Researcher: What surface of the target does the binder cover?

Modeller: An alanine-rich helical patch edged with charged side chains, plus a neighbouring loop, on the molecular chaperone DnaJ from Polymorphobacter. Nothing here is measured: the structures and all effects on binding are computed predictions.

Researcher: The target sequence is: MALLSLLGAFALWWLWPRKAKRGTGARAEARRLLGVSENADRAAIETAFRMQLQAAHPDHGGTSLETRRLTAARDLLLASKPQAGQ

The starting design, an 82-residue minibinder, is: PSAFERLREEVEELLEDEEDEEVFFNIYVLFYDLSEEQGISESEFEEFRDRFVELADGGDDDEVIRFFRRTLRRLERKYGRR

This is the structural model for those sequences.
């Protein structure tokens, strides 16, 4: 059994500083899910969302959970973007 | 258990897990699903979303978690079981 090795690895992981990524991580995960770059503008995000949503639709064997994750990702990425002047 | 109790349990399990980069996105998605299931008003959801994202970007994980727990309890009293 490698249980002690797993506990040791967890302790090192627990003690190692891992801050600085959570807020960025949330948006980064949303971008990864939609398949867009950090530089994607609103139109690119909406286009990717529509493409991914059609692929994930229950008519194509997808699930409603996948659809909701895509919708949540789009909403998250667009919620903090200023719209002024666009 | 109610949808709110299931969400709370799943969130607490996520907070125990090793990789933190996705935790707040996953919490957001779970709450997004709950809001649709329970008919939480659009204004209450938008208020949560805007504040949650602001706090998550601020990098104070404890503040994000406290805000979520307070919000979940408040919404559970308002929408839960009834």
């Amino acid at each position: 059994m490698a249980l002690l090795s797993l506990l040791g690895a967890f302790a090192l992981w627990w003690l190692w500083p891992r801050k600085a990524k959570r807020g960025t991580g949330a948006r980064a995960e949303a971008r990864r899910l939609l398949g867009v770059s950090e530089n994607a503008d609103r139109a690119a995000i909406e286009t990717a969302f529509r493409m991914q949503l059609q692929a994930a639709h229950p008519d194509h064997g997808g699930t409603s959970l996948e659809t909701r994750r895509l919708t949540a990702a789009r909403d998250l990425l667009l919620a903090s973007k200023p719209q002024a002047g666009q | 258990p109610s949808a709110f109790e299931r969400l709370r349990e799943e969130v607490e399990e996520l907070l125990e897990d090793e990789e933190d980069e996705e935790v707040f996105f996953n919490i957001y998605v779970l709450f997004y699903d709950l809001s649709e299931e329970q008919g939480i008003s659009e204004s209450e959801f938008e208020e949560f979303r805007d504040r949650f994202v602001e706090l998550a970007d601020g990098g104070d994980d404890d503040e994000v978690i406290r805000f979520f727990r307070r919000t979940l309890r408040r919404l559970e009293r308002k929408y839960g079981r009834r």

Each round mutates the parent sequence, meaning the best design so far. If I introduce D20N, does predicted binding go down?

Modeller: No, it goes up, and this becomes the parent sequence. The binder's loop residue 20 only grazes target Arg22, whether as aspartate or as neutral asparagine. Binder Glu21 newly rests against target Ala20, so the loop may settle differently, but the contacts offer no firm explanation.

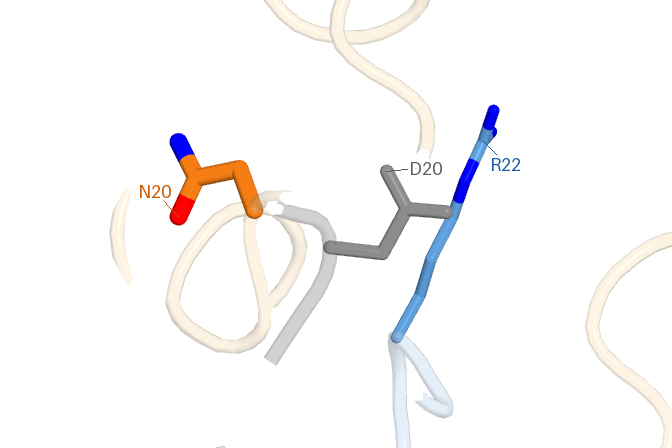
D20N beside target Arg22, with the old side chain gray, the new one orange and target residues blue, as in all close-ups. In every panel, a dashed line is a polar contact in that particular model; the text counts only contacts that most of the models share.

Researcher: Characterise the effect of E21P on binding.

Modeller: Neutral: predicted binding is essentially unaltered, so the parent sequence stays. Binder Glu21 lies against target Ala20, whereas proline just brushes target Arg22, Gly25 and Ala26. Binder Val23 also loses its contact with Arg22. The glutamate appears dispensable.

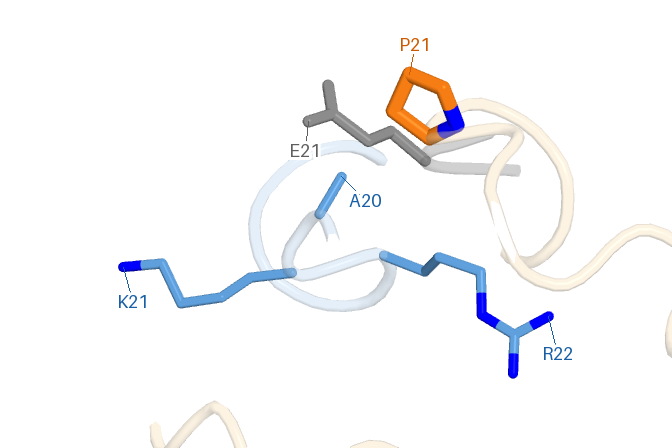
E21P with target Ala20, Lys21 and Arg22.

Researcher: Is the V23W variant a poorer binder than the parent sequence?

Modeller: Yes, far poorer in the prediction, and it is discarded. Val23, in the binder's second helix, sits against target Arg22. Tryptophan may be too bulky there, but the variant has no reliable placement from which to tell.

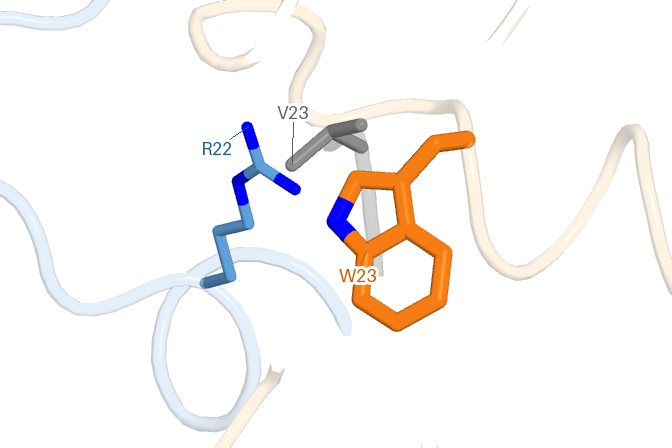
V23W near target Arg22.

Researcher: If I introduce N20M, V29L and D57Q, does binding go down?

Modeller: Yes, it is predicted to drop sharply, with no trustworthy complex, so none is kept. In the parent sequence, Asn20 grazes target Arg22, Val29 contacts target Arg69 and Ala72, and Asp57 forms a salt bridge with target Arg27. Glutamine cannot supply that charge and leucine may crowd the interface, but their effects cannot be separated.

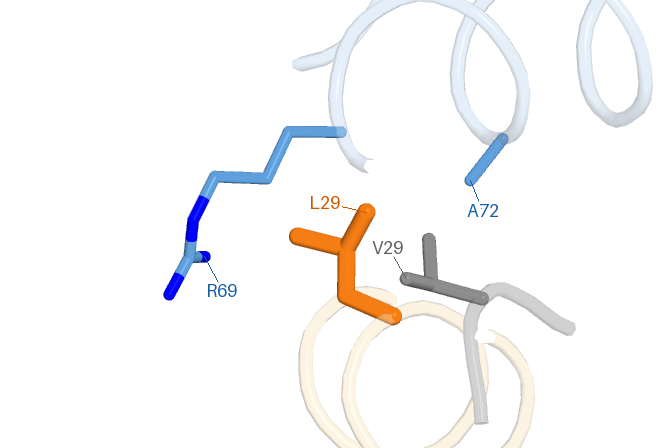
V29L with target Arg69 and Ala72.

Researcher: What is the effect of Y32R?

Modeller: Neutral: modelled binding is about the same, and the parent sequence stands. Tyr32, on the binder's second helix, lies across target Thr71, Ala72 and Asp75. Arginine keeps the Ala72 contact and forms a salt bridge with Asp75, while binder Arg49 stops packing there. The new charge pair plausibly offsets the lost packing.

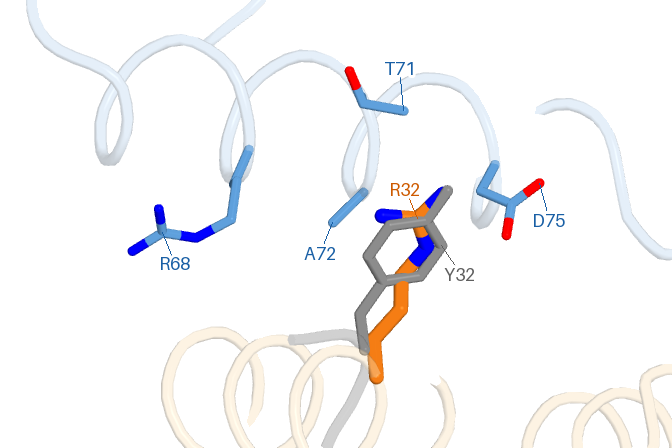
Y32R with target Arg68, Thr71, Ala72 and Asp75.

Researcher: Is the variant with E18S, Y28W, V53I and A56V a poorer binder?

Modeller: Yes, it is predicted to be poorer and is set aside. Ser18 gives up the glutamate's salt bridge to target Lys19. Trp28 still covers target Ala72 and Leu76, but trades the tyrosine's hydrogen bond to Asp75 for one to the Ala72 backbone. Ile53 and Val56 gain packing on target Leu76 and Gly23, respectively, while binder Glu21, Val23 and Arg49 lose contacts. The added bulk apparently fails to repay the losses.

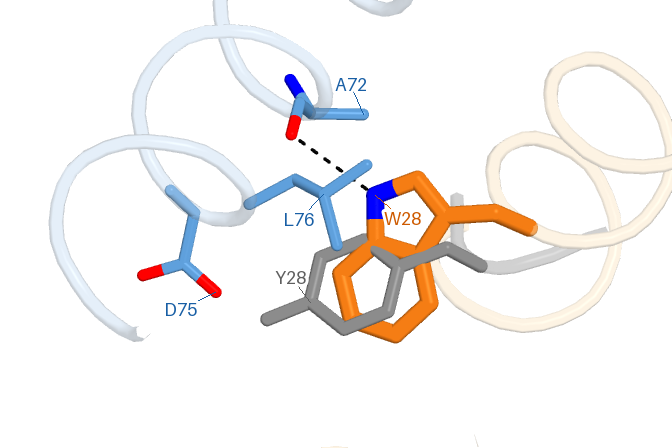
Y28W with target Ala72, Asp75 and Leu76.

Researcher: If I introduce E22K, F25N and R49N, does binding go down?

Modeller: Yes, predicted binding collapses without a credible placement, so these are dropped. Binder Phe25 normally nestles among target Ala26, Glu29, Ala30, Leu33 and Ala73, a largely nonpolar site that should suit asparagine badly. The mutations also remove the partners in two salt bridges, binder Glu22 with target Arg32 and binder Arg49 with target Asp75. Any of these could matter.

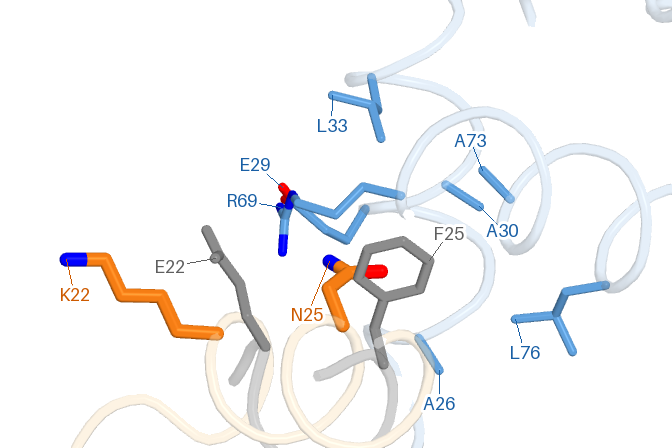
F25N and E22K laid onto the earlier design's pose, with target residues including Glu29, Leu33 and Ala73.

Researcher: Characterise the effect of E19K, E22Q and D57I.

Modeller: Strongly unfavourable: predicted binding suffers, the placement is uncertain, and the parent sequence stays. Binder Glu19 has no stable target contact, but Glu22 and Asp57 pair with target Arg32 and Arg27. Glutamine would relieve Glu22's repulsion from target Glu29, yet all three mutations remove negative charge, probably a poor match for this arginine-rich surface.

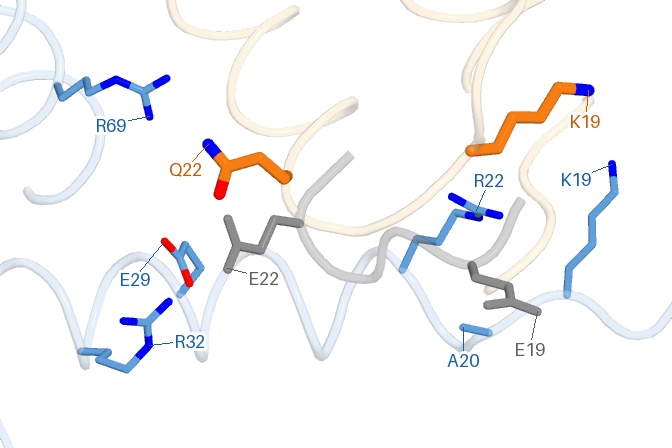
E22Q and E19K with target residues including Arg22, Glu29, Arg32 and Arg69.

Researcher: Is the variant with E21P, Y32R, V53A and A56T a poorer binder?

Modeller: No, it is a better binder by prediction, and all four enter the parent sequence. Pro21 leaves target Ala20 and makes a backbone hydrogen bond with target Thr24, while Arg32 again pairs with target Asp75. On the third helix, positions 53 and 56 previously only skimmed the target. Now Ala53 packs against target Arg27, and Thr56 meets target Gly25 and Ala26, hydrogen-bonding to the latter's backbone. E21P and Y32R were each neutral alone, so the gain presumably needs the third-helix mutations or the combination.

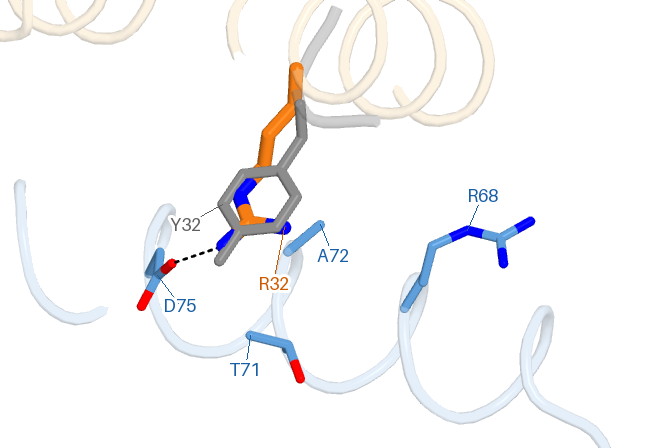
Y32R with target Arg68, Thr71, Ala72 and Asp75.

Researcher: If I introduce N26E, does binding go down?

Modeller: No, it holds roughly steady in the prediction, and the mutation is not adopted here. Asn26, on the binder's second helix, hydrogen-bonds to target Arg69, which glutamate hardly reaches. Either that bond matters little or looser electrostatic attraction compensates.

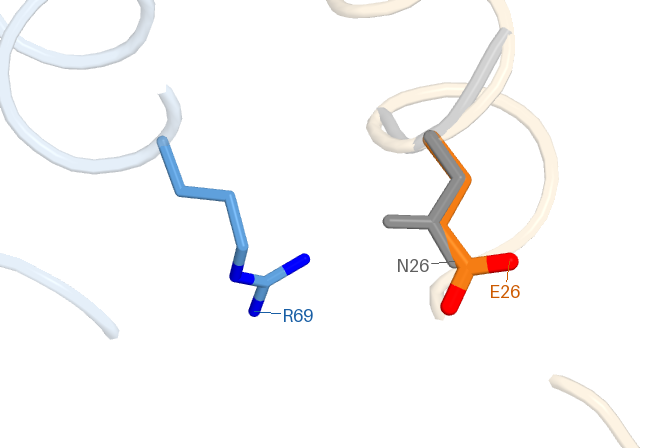
N26E beside target Arg69, with the old binder laid onto the new pose.

Researcher: What is the effect of F24L, D33S and E54L?

Modeller: Unfavourable: modelled binding suffers, so they are left out. The binder shifts, with Leu24 against target Ala26 where phenylalanine lay on Gly23, and binder Thr56 leaves target Gly25. Ser33 loses the aspartate's salt bridge to target Arg68, and Leu54 loses the glutamate's faint contact with target Arg27. Removing acids near arginines may contribute, as may losing the ring.

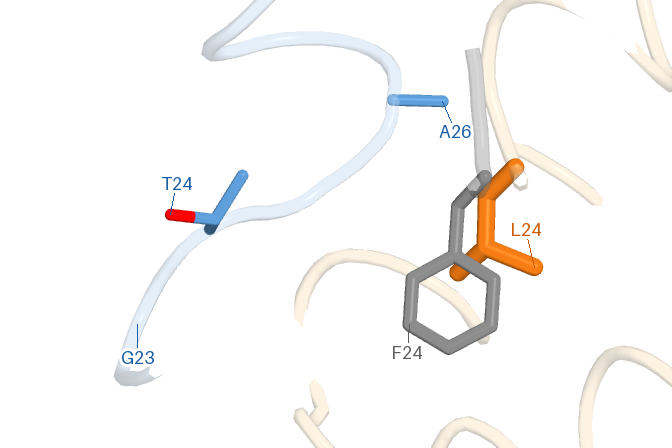
F24L with target Gly23, Thr24 and Ala26.

Researcher: Is the variant with E22L, F25Y, Y28V and E54I a poorer binder?

Modeller: Yes, it is predicted to be much poorer, has no dependable pose and is discarded. Binder Glu22 now pairs with target Arg69, which leucine cannot do, and Ile54 removes an acid near target Arg27. Tyr25 would bring a hydroxyl into the pocket by target Leu33, and Val28 offers less than tyrosine to cover target Ala72 and Leu76. No single cause is isolated.

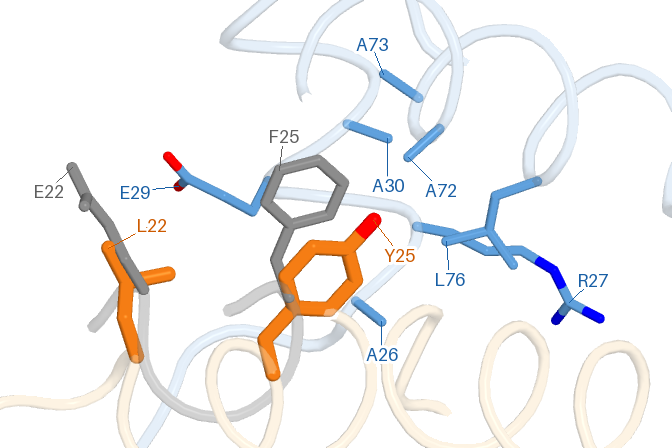
F25Y and E22L laid onto the earlier design's pose, with target residues including Glu29, Ala30 and Ala73.

Researcher: If I introduce F25L, R32K, D33I and R49K, does binding go down?

Modeller: Yes, it drops steeply in the prediction, and none is retained. The binder moves, and Leu25 touches target Ala72 and Ala73 but abandons the phenylalanine's contacts with Ala30, Leu33 and Arg69. Lys32 disengages, while Lys49 leaves target Leu76 and Ala79 to take over the Asp75 salt bridge. Ile33 touches target Arg68 without the aspartate's charge pairing. An underfilled pocket is one plausible cause.

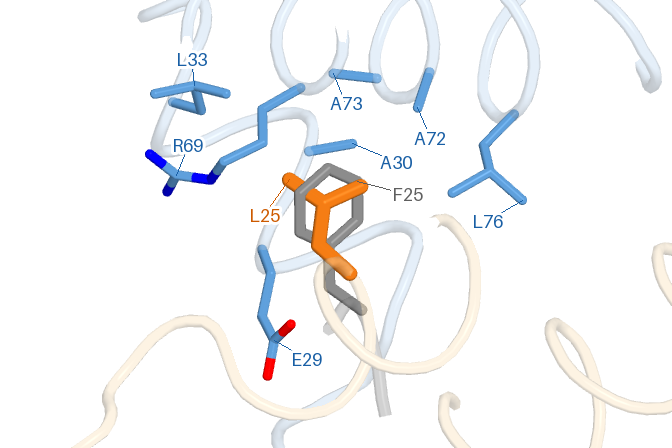
F25L with target residues including Ala30, Leu33, Ala72 and Ala73.

Researcher: Characterise the effect of E18Y, E22D and R32Q.

Modeller: Unfavourable: predicted binding weakens, so the parent sequence stays. Tyr18 leans on target Arg22, which glutamate only grazed, and Asp22 preserves the salt bridge to target Arg69. Gln32 keeps target Ala72 but loses the bridge to Asp75. That is a possible cause: uncharged tyrosine did as well as arginine here, but had broader packing that glutamine lacks.

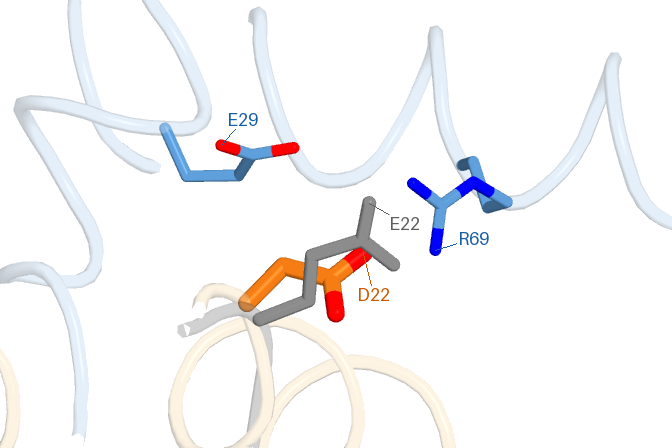
E22D with target Glu29 and Arg69.

Researcher: Is the variant with N26E, E54D and V64A a poorer binder?

Modeller: No, it is predicted to be better and becomes the parent sequence. Asp54 forms a salt bridge with target Arg27, which the longer glutamate only brushed. Glu26 again gives up the hydrogen bond to target Arg69, and position 64, in the fourth helix, has no lasting target contact as valine or alanine. Binder Tyr28 and Asp57 gain hydrogen bonds to the backbone of target Ala72 and Ala26, respectively. As N26E was neutral alone, the new bridge is an appealing explanation, though V64A could contribute indirectly.

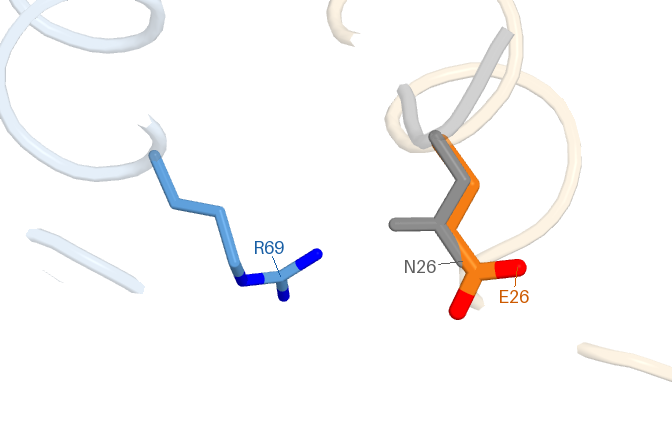
N26E beside target Arg69.

Researcher: If I introduce F24Y, does binding go down?

Modeller: No, predicted binding holds about steady, and phenylalanine stays. Either ring lies against target Arg22 and Gly23, so the hydroxyl seems tolerated. Binder Asp60 loses its salt bridge to target Lys19, and binder Ile65 its contact with Arg22, at little apparent cost.

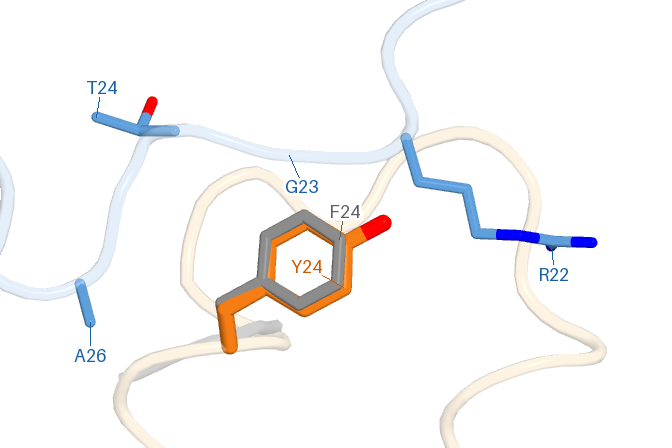
F24Y with target Arg22, Gly23, Thr24 and Ala26.

Researcher: What is the effect of E18N, F25V and E36R?

Modeller: Strongly unfavourable: modelled binding falls, and they are rejected. Val25 reaches only target Glu29 and Leu33, losing Ala30, Arg69 and Ala73. Asn18 loses light contacts with target Lys21 and Arg22, and position 36 has no consistent partner either way. Backbone hydrogen bonds from binder Leu15 and Pro21 to the target loop also disappear. The smaller side chain at 25 is a likely factor, though it is not tested alone.

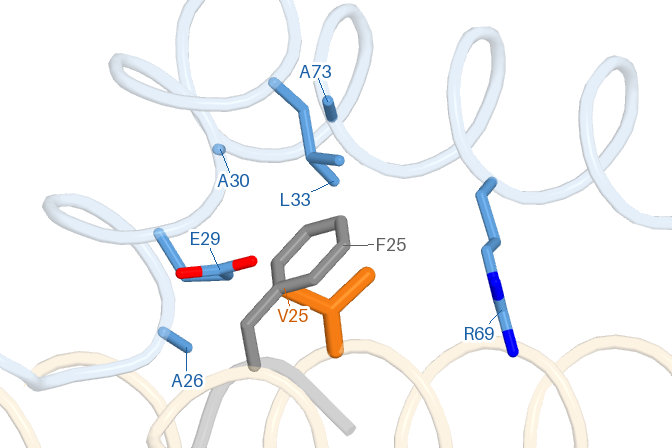
F25V with target residues including Glu29, Ala30, Leu33 and Ala73.

Researcher: Which design is best overall?

Modeller: The one carrying D20N, E21P, N26E, Y32R, V53A, E54D, A56T and V64A. It is predicted to bind far better than the start, with a confidently modelled interface. Its sequence is: PSAFERLREEVEELLEDEENPEVFFEIYVLFRDLSEEQGISESEFEEFRDRFADLTDGGDDDEAIRFFRRTLRRLERKYGRR

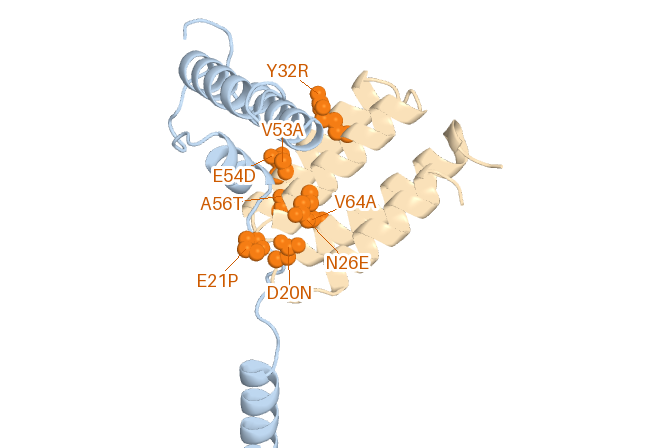
The whole final complex, with the target pale blue, the binder pale orange and side chains that differ from the start as orange spheres.

Researcher: What does this target want from a binder?

Modeller: The predictions favour an aromatic centre: binder Phe25 among target Ala30, Leu33 and Ala73, and Tyr28 over target Ala72 and Leu76. Around it they favour acids facing arginines, with binder Glu22 at target Arg69, Asp33 at Arg68, and Asp54 and Asp57 at Arg27. Binder position 32 takes arginine or tyrosine against target Asp75, and position 24 takes phenylalanine or tyrosine against the target loop. Compact Ala53 and Thr56 suit the binder's third helix, while its Asn20 and Pro21 meet the target loop through backbone hydrogen bonds.

They argue against tryptophan at binder position 23, replacing Phe25 or Tyr28, and stripping away those acids. Of these warnings, only the first rests on a single mutation; the others are inferred from combinations.